Interviewer: The target is an N-terminal domain-containing protein from Lachnospiraceae: MTNTQIIISEAIANGIYTKEEVDAILESGRMIPVHTFQTWKSAGYIVRKGEHAKITTRLWKFTNKKAGEADGDADGEANNHYYLAKAFLFTADQVEKIATA

The starting nanobody, numbered sequentially along its chain, is: QVQLAESGGGLVQAGGSLRLSCAASGRLSSFVYTGWFRQAPGKERDFVAGISRGSGITYYADSVKGRFTITRDNYKNTLYLQMDSLKPEDTAVYYCKGLSLGRDDYTASSVWGQGTLVTVSS

Backbone model:
């Protein structure tokens, strides 16, 4: 499953959007507005003070760090790979645009 | 922001019909998706029917398929739910919902009506 598929599945399972609403959002050429804090921030939004993640899940993250580096079983070579990491997701109603003036 | 108001609820005998209306305070087409939900006492709010703006695809919960019909009138800015062959299990407060996307690629908001009560007597 891709991260996009994981986020959609979690949004439906957690009652954030129905499948029908997701279909309508995707039909419009948009992504569903359910993102990590960092993704929101990169888009110019901040999670409002006091808000808590609506969804906790695991998403694929990329690393070029050696597998097992901390335990010494790696051979010292960098290794590009993906791994599942805990992720906290916030909805559009929990964010506000970062002030520019 | 466009607001939604439901009407047409009431008391009806099993087997009867009602038509619910959801009037928008502005352009109904500002929503990419509009639909009906219902909440029976002590239960969560459940999906009933919906319609997408673009393709106009209609969706129905299995429990109402063949009995309920959703339609949209963009001239009158009104969403309708025709409910036929009503059953006591259809008793609920019915809510209209509109989903809007923000101008950027990232935001969305939902608008709910205040609800209209439908009671189906056995």
């Amino acid at each position: 499953m891709t991260n996009t598929q994981i986020i959609i599945s979690e949004a439906i399972a957690n009652g954030i959007y129905t499948k029908e609403e997701v279909d309508a959002i995707l039909e419009s050429g948009r992504m569903i507005p359910v993102h990590t804090f960092q993704t929101w921030k990169s888009a110019g939004y901040i999670v409002r003070k006091g808000e808590h993640a609506k969804i906790t899940t695991r998403l694929w993250k990329f690393t070029n760090k050696k597998a097992g580096e901390a335990d010494g079983d790696a051979d010292g070579e960098a290794n590009n790979h993906y791994y599942l990491a805990k992720a906290f997701l916030f909805t559009a109603d929990q964010v506000e645009k970062i002030a520019t003036a | 922001q466009v607001q939604l108001a439901e009407s047409g609820g009431g008391l009806v005998q099993a087997g009867g019909s009602l038509r619910l209306s959801c009037a928008a305070s502005g352009r109904l087409s500002s929503f990419v998706y509009t639909g009906w939900f219902r909440q029976a006492p002590g239960k969560e709010r459940d999906f009933v029917a919906g319609i997408s703006r673009g393709s106009g695809i209609t969706y129905y919960a299995d429990s109402v398929k063949g009995r309920f019909t959703i339609t949209r009138d963009n001239y009158k800015n009104t969403l309708y739910l025709q409910m036929d062959s009503l059953k006591p299990e259809d008793t609920a407060v019915y809510y209209c919902k509109g989903l809007s996307l923000g101008r950027d690629d990232y935001t969305a908001s939902s608008v709910w009506g205040q609800g209209t009560l439908v009671t189906v007597s056995s």

Designer: Every structure and binding outcome here is a computed prediction rather than a measurement.

Interviewer: Does a variant with Y33→H in CDR1 and D105→P in CDR3 outperform the starting design?

Designer: No, they are predicted to perform alike, so the start remains the working design. Histidine keeps tyrosine's contacts with target E20 and E21 but loses A24, and proline gives up a backbone hydrogen bond to target R30. A new salt bridge from binder D104 to target K97 may compensate.

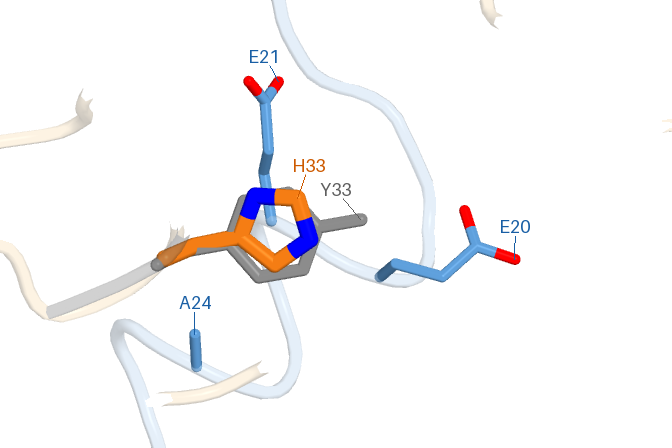
Y33→H beside target E20, E21 and A24, with the old side chain gray, the new one orange and target residues blue. Throughout, dashed lines are the polar contacts of just the one model drawn; the text goes by what most predictions agree on, which may be fewer bonds.

Interviewer: Would R53→K in CDR2 strengthen the grip?

Designer: No, predicted binding stays roughly where it was, and we keep arginine. Neither positive side chain makes steady contact with the target.

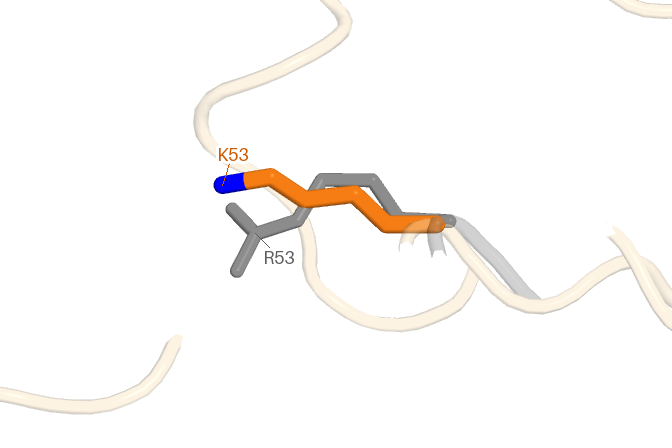
R53→K, with no target residue close enough to draw.

Interviewer: Are D104→W and D105→Q in CDR3 an improvement?

Designer: No, a predicted regression. Both aspartates make backbone hydrogen bonds to target R30, and D104 also bonds to target Y45. The variant has no reliable placement, so the cause is unclear.

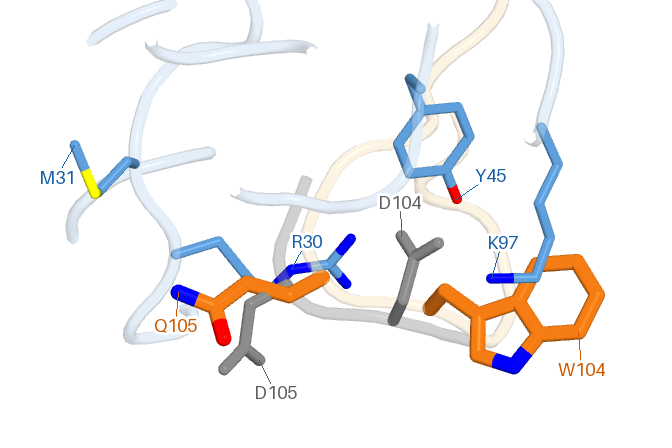
D104→W and D105→Q with target R30, M31, Y45 and K97.

Interviewer: Does L99→E with G102→N, also in CDR3, outperform the working design?

Designer: No, it is predicted to underperform badly. L99 rests against target E21 and I25, while G102 makes a backbone hydrogen bond to target R30. No dependable binding arrangement emerges, but glutamate probably suits neither an acidic neighbour nor a hydrophobic one.

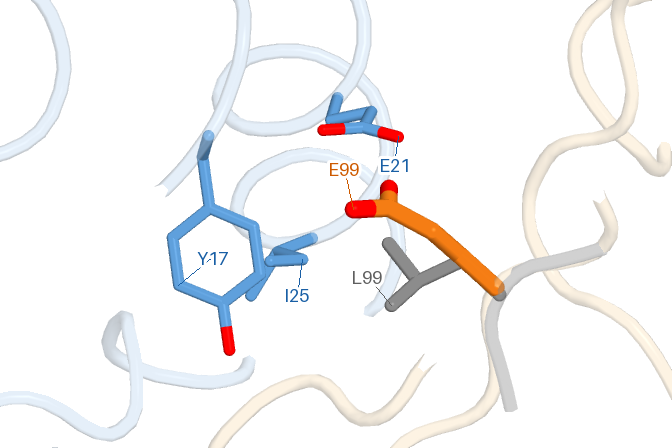
L99→E laid onto the earlier design's pose, with target Y17, E21 and I25.

Interviewer: Would L101→I in CDR3 tighten the hold?

Designer: Yes, it strengthens predicted binding and becomes the working design. Isoleucine keeps leucine's contacts with target I25 and R30 and adds P33, suggesting that branching nearer the backbone fits this hydrophobic patch better. Binder V32 also reaches target S28, although binder D104 and T107 lose their backbone bonds to R30.

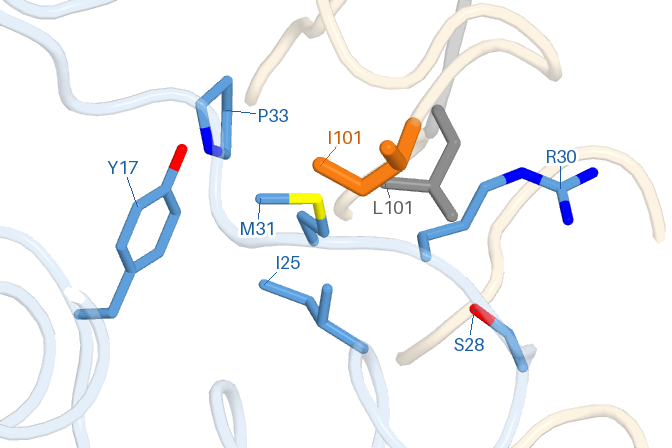
L101→I among target Y17, I25, S28, R30, M31 and P33.

Interviewer: Does T107→R in CDR3 improve binding?

Designer: No, the prediction is a large regression. Threonine hydrogen-bonds to target Y45, and with arginine the complex cannot be placed confidently. A long, charged side chain may fit poorly where a short hydroxyl serves.

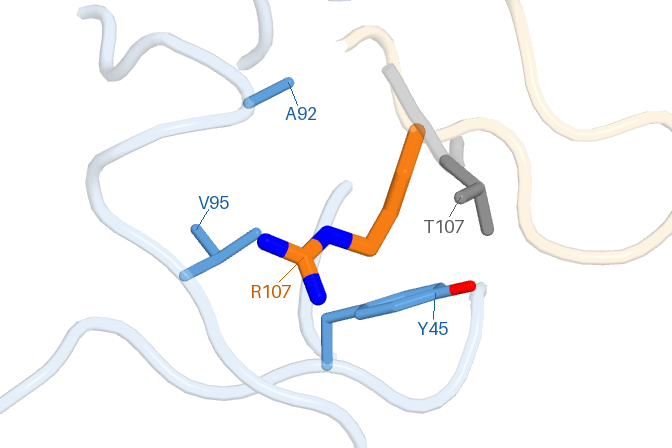
T107→R with target Y45, A92 and V95.

Interviewer: Do V32→G and Y33→R in CDR1 beat the working design?

Designer: No, predicted binding falls far behind. Valine touches target S28, and tyrosine lies against target E20, E21 and A24. The variant yields no trustworthy pose. Arginine might seem suited to those glutamates, but losing both the ring and the valine may cost too much packing.

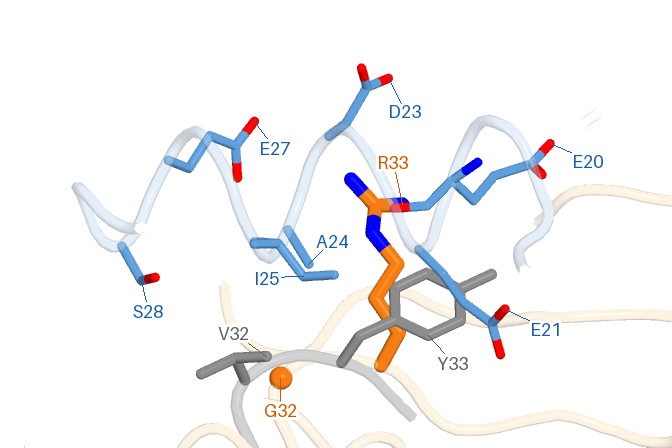
V32→G and Y33→R along target E20, E21, D23, A24, I25, E27 and S28.

Interviewer: Would I57→T in CDR2 and D105→G in CDR3 strengthen the grip?

Designer: Yes, the modelled grip is stronger, and both are carried forward. Position 57 only grazes target E27 either way. Glycine surrenders a salt bridge to target R30 and a hydrogen bond to M31's backbone, merely brushing target M31, P33 and H35. These contacts don't explain the gain, though glycine may let the loop bend more comfortably.

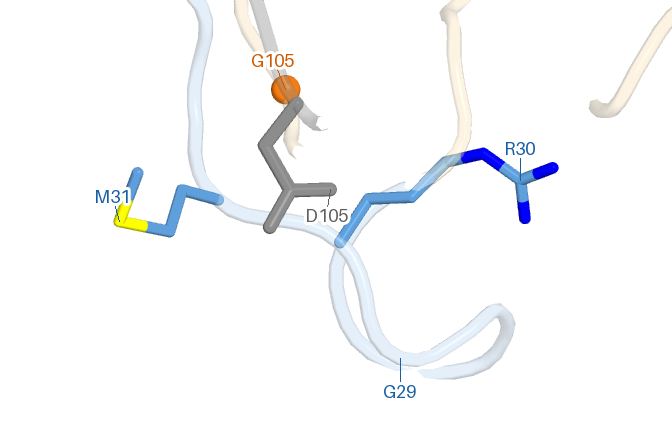
D105→G beside target G29, R30 and M31.

Interviewer: Are K97→Y, I101→L and R103→Y in CDR3 an improvement?

Designer: No, a computed step backward. At binder position 97, the salt bridge to target E21 becomes a hydrogen bond and packing. Leucine loses target P33 and a backbone bond to R30, and position 103 loses its faint contact with R30. Undoing the earlier isoleucine gain plausibly contributes.

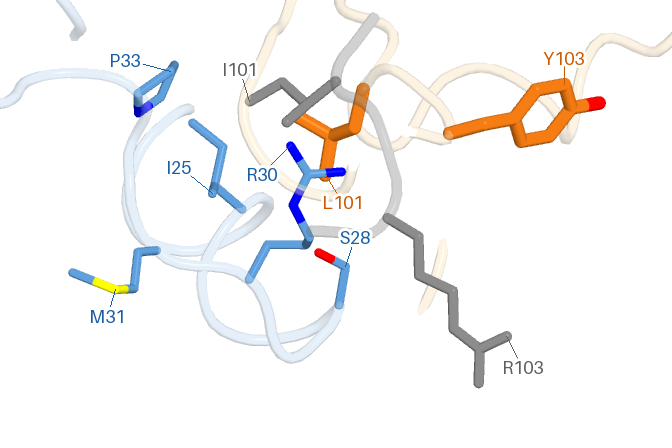
I101→L and R103→Y with target I25, S28, R30, M31 and P33.

Interviewer: Does D104→I in CDR3 outperform the working design?

Designer: No, it underperforms in the prediction. Both residues hardly touch target M31, and binder G105 even gains a backbone bond to target H35, so contacts don't explain it. This fairly exposed position may prefer a polar residue.

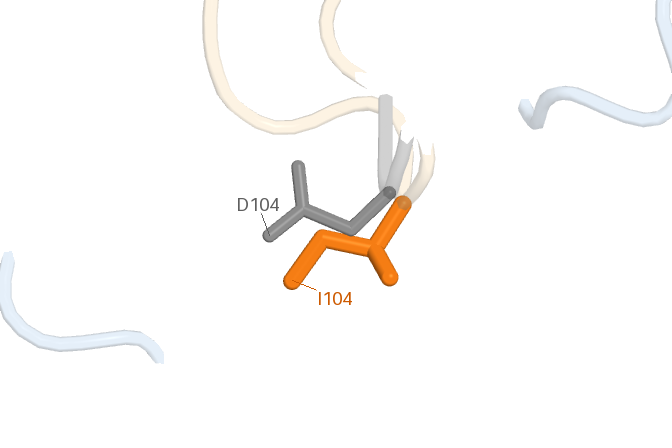
D104→I, with no target residue near enough to show.

Interviewer: Would Y33→D in CDR1 and G102→W in CDR3 firm up the hold?

Designer: No, the predicted hold is much weaker. Aspartate keeps target A24 but replaces packing against E20 and E21 with a negative charge near E21. Tryptophan reaches target Y45 but loses glycine's backbone bond to R30. Binder I101 also loses its R30 bond and P33 contact, suggesting a disturbed loop.

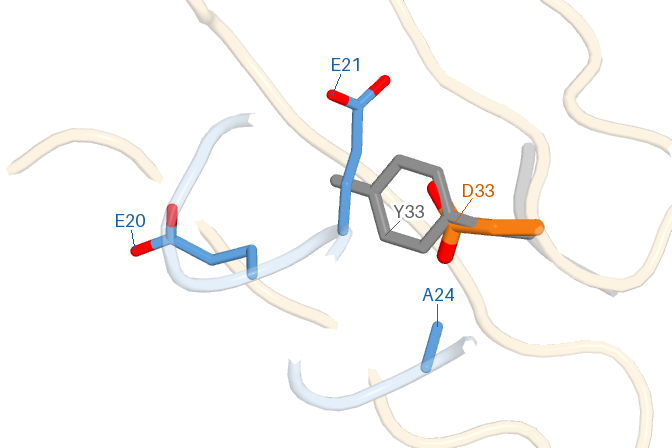
Y33→D facing target E20, E21 and A24.

Interviewer: Do R53→W in CDR2 and I101→E in CDR3 improve binding?

Designer: No, a large predicted regression, with no convincing pose. Removing R53 might ease repulsion from nearby target R30, but glutamate puts charge where isoleucine packs against target I25, R30 and P33. That seems the likelier problem, though the pair doesn't isolate it.

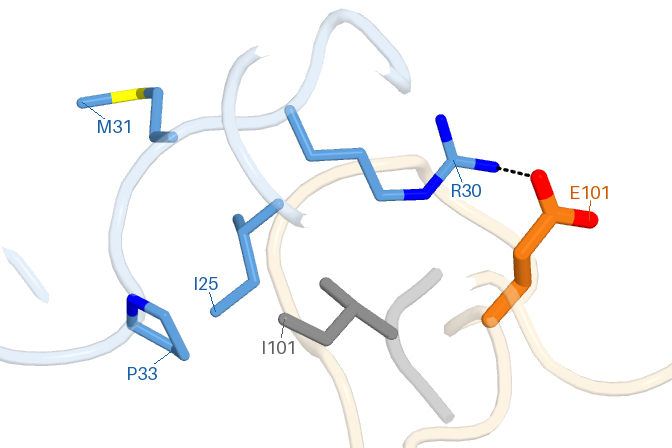
I101→E with target I25, R30, M31 and P33.

Interviewer: Does combining Y33→F, S55→D and R103→G, one in each CDR, outperform the working design?

Designer: Yes, it is predicted to, and all three are kept. Phenylalanine preserves contact with target E20, E21 and A24, so tyrosine's hydroxyl looks dispensable. Position 103 still just skims target R30, now without a positive charge, and binder T107 trades packing against target Y45 for a hydrogen bond. Aspartate replaces serine's bond to target E27 with likely repulsion, so the variant may gain despite it.

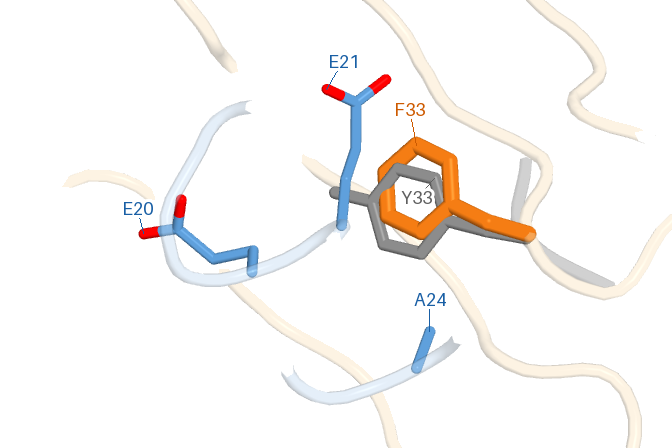
Y33→F against target E20, E21 and A24.

Interviewer: Would D55→Q in CDR2 and L99→I in CDR3 strengthen the grip?

Designer: Yes, computed binding strengthens, giving a new working design. Glutamine removes the like charge beside target E27, packs against it and gains a backbone hydrogen bond. Isoleucine keeps target Y17 and I25 and recovers E21. Either substitution could be responsible.

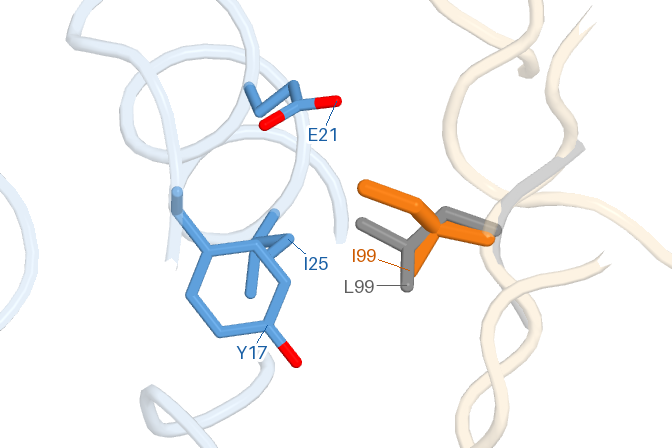
L99→I beside target Y17, E21 and I25.

Interviewer: Is S52→T in CDR2, with I99→L and Y106→F in CDR3, an improvement?

Designer: No, a predicted regression that the contacts leave largely unexplained. Threonine keeps the contact with target A24 and the bond to E27, and leucine touches the same residues as isoleucine. Phenylalanine, like tyrosine, nestles among target M31, H35, W40, A43 and Y45. Binder V32 does lose target I25.

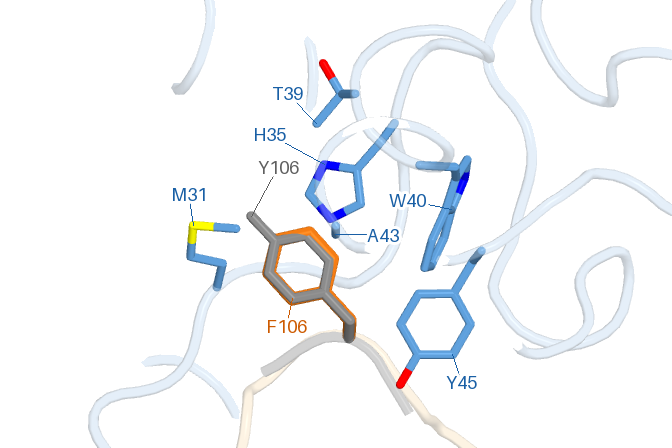
Y106→F among target M31, H35, T39, W40, A43 and Y45.

Interviewer: Do I101→T, G102→T and T107→R in CDR3 outperform the working design?

Designer: No, they are predicted to do far worse. T101 hydrogen-bonds to target R30 but loses I25 and P33, while T102 keeps its backbone bond to R30. R107 exchanges the hydrogen bond to target Y45 for packing and a bond to target A92's backbone. Binder Y106 loses target W40 and Y45. The new polar contacts apparently can't replace the lost packing, and T107→R already fares badly alone.

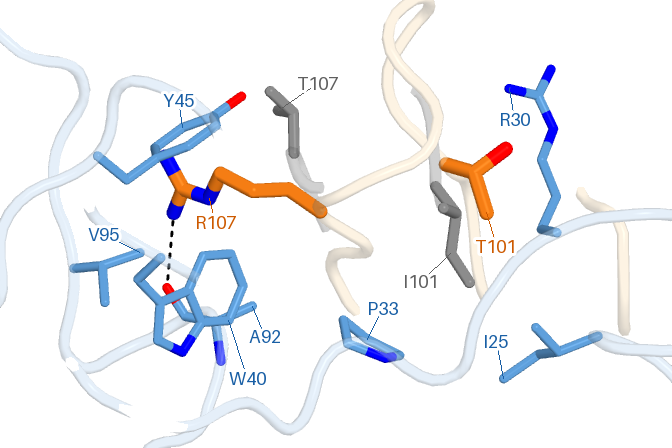
I101→T and T107→R with target I25, R30, P33, W40, Y45, A92 and V95.

Interviewer: Would S52→T in CDR2 and G105→R in CDR3 tighten the hold?

Designer: No, the modelled hold weakens greatly. Threonine keeps serine's contacts with target A24 and E27. Arginine packs and bonds backbone to backbone with target M31, which glycine only brushes. However, binder V32 loses target I25 and binder Q55 loses its backbone bond to E27, so the binder may be shifting to accommodate the extra bulk.

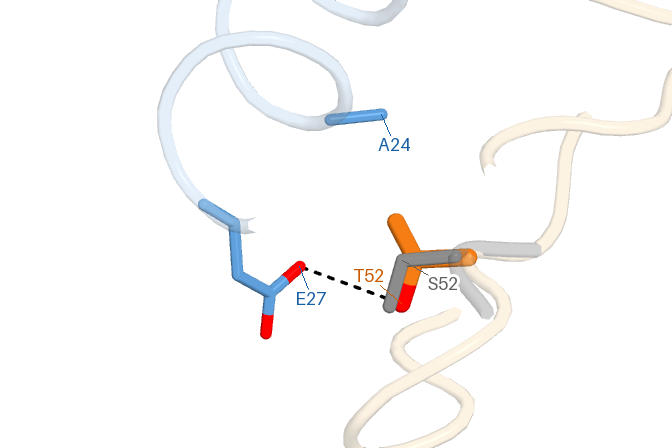
S52→T beside target A24 and E27.

Interviewer: Which design comes out best overall?

Designer: The one carrying Y33→F, S55→Q, I57→T, L99→I, L101→I, R103→G and D105→G. It is predicted to bind far better than the start, with a confidently modelled interface.

Its sequence is: QVQLAESGGGLVQAGGSLRLSCAASGRLSSFVFTGWFRQAPGKERDFVAGISRGQGTTYYADSVKGRFTITRDNYKNTLYLQMDSLKPEDTAVYYCKGISIGGDGYTASSVWGQGTLVTVSS

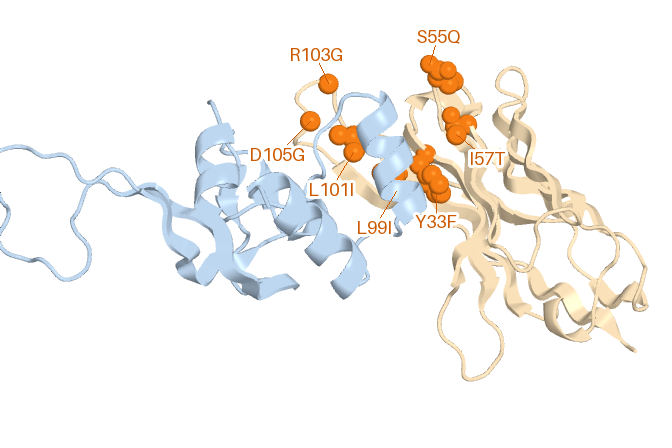
The final complex, with the target pale blue, the binder pale orange and side chains that differ from the start as orange spheres.

Interviewer: What does this target want from a binder?

Designer: The predictions favor hydrophobic packing with polar support. Binder I99 and I101 cover the patch around target Y17, I25 and P33, with the clearest evidence for isoleucine at 101. Binder V32 and an aromatic ring at 33 lie along the target helix near E21, A24 and I25, while Y106 sits among target M31, H35, W40, A43 and Y45.

Around these, binder K97 pairs with target E21, and neutral polar residues at binder 52, 55 and 57 hydrogen-bond to target E27. Binder D104 and T107 bond to target Y45, and G102 makes a backbone bond to target R30. Glycines at binder 103 and 105 accompany gains, though neither is tested alone.

The predictions disfavor arginine at binder 107 and isoleucine at 104. From combined substitutions, they also caution against charge at 33, 99 or 101, replacing G102, threonine at 52 and arginine at 105.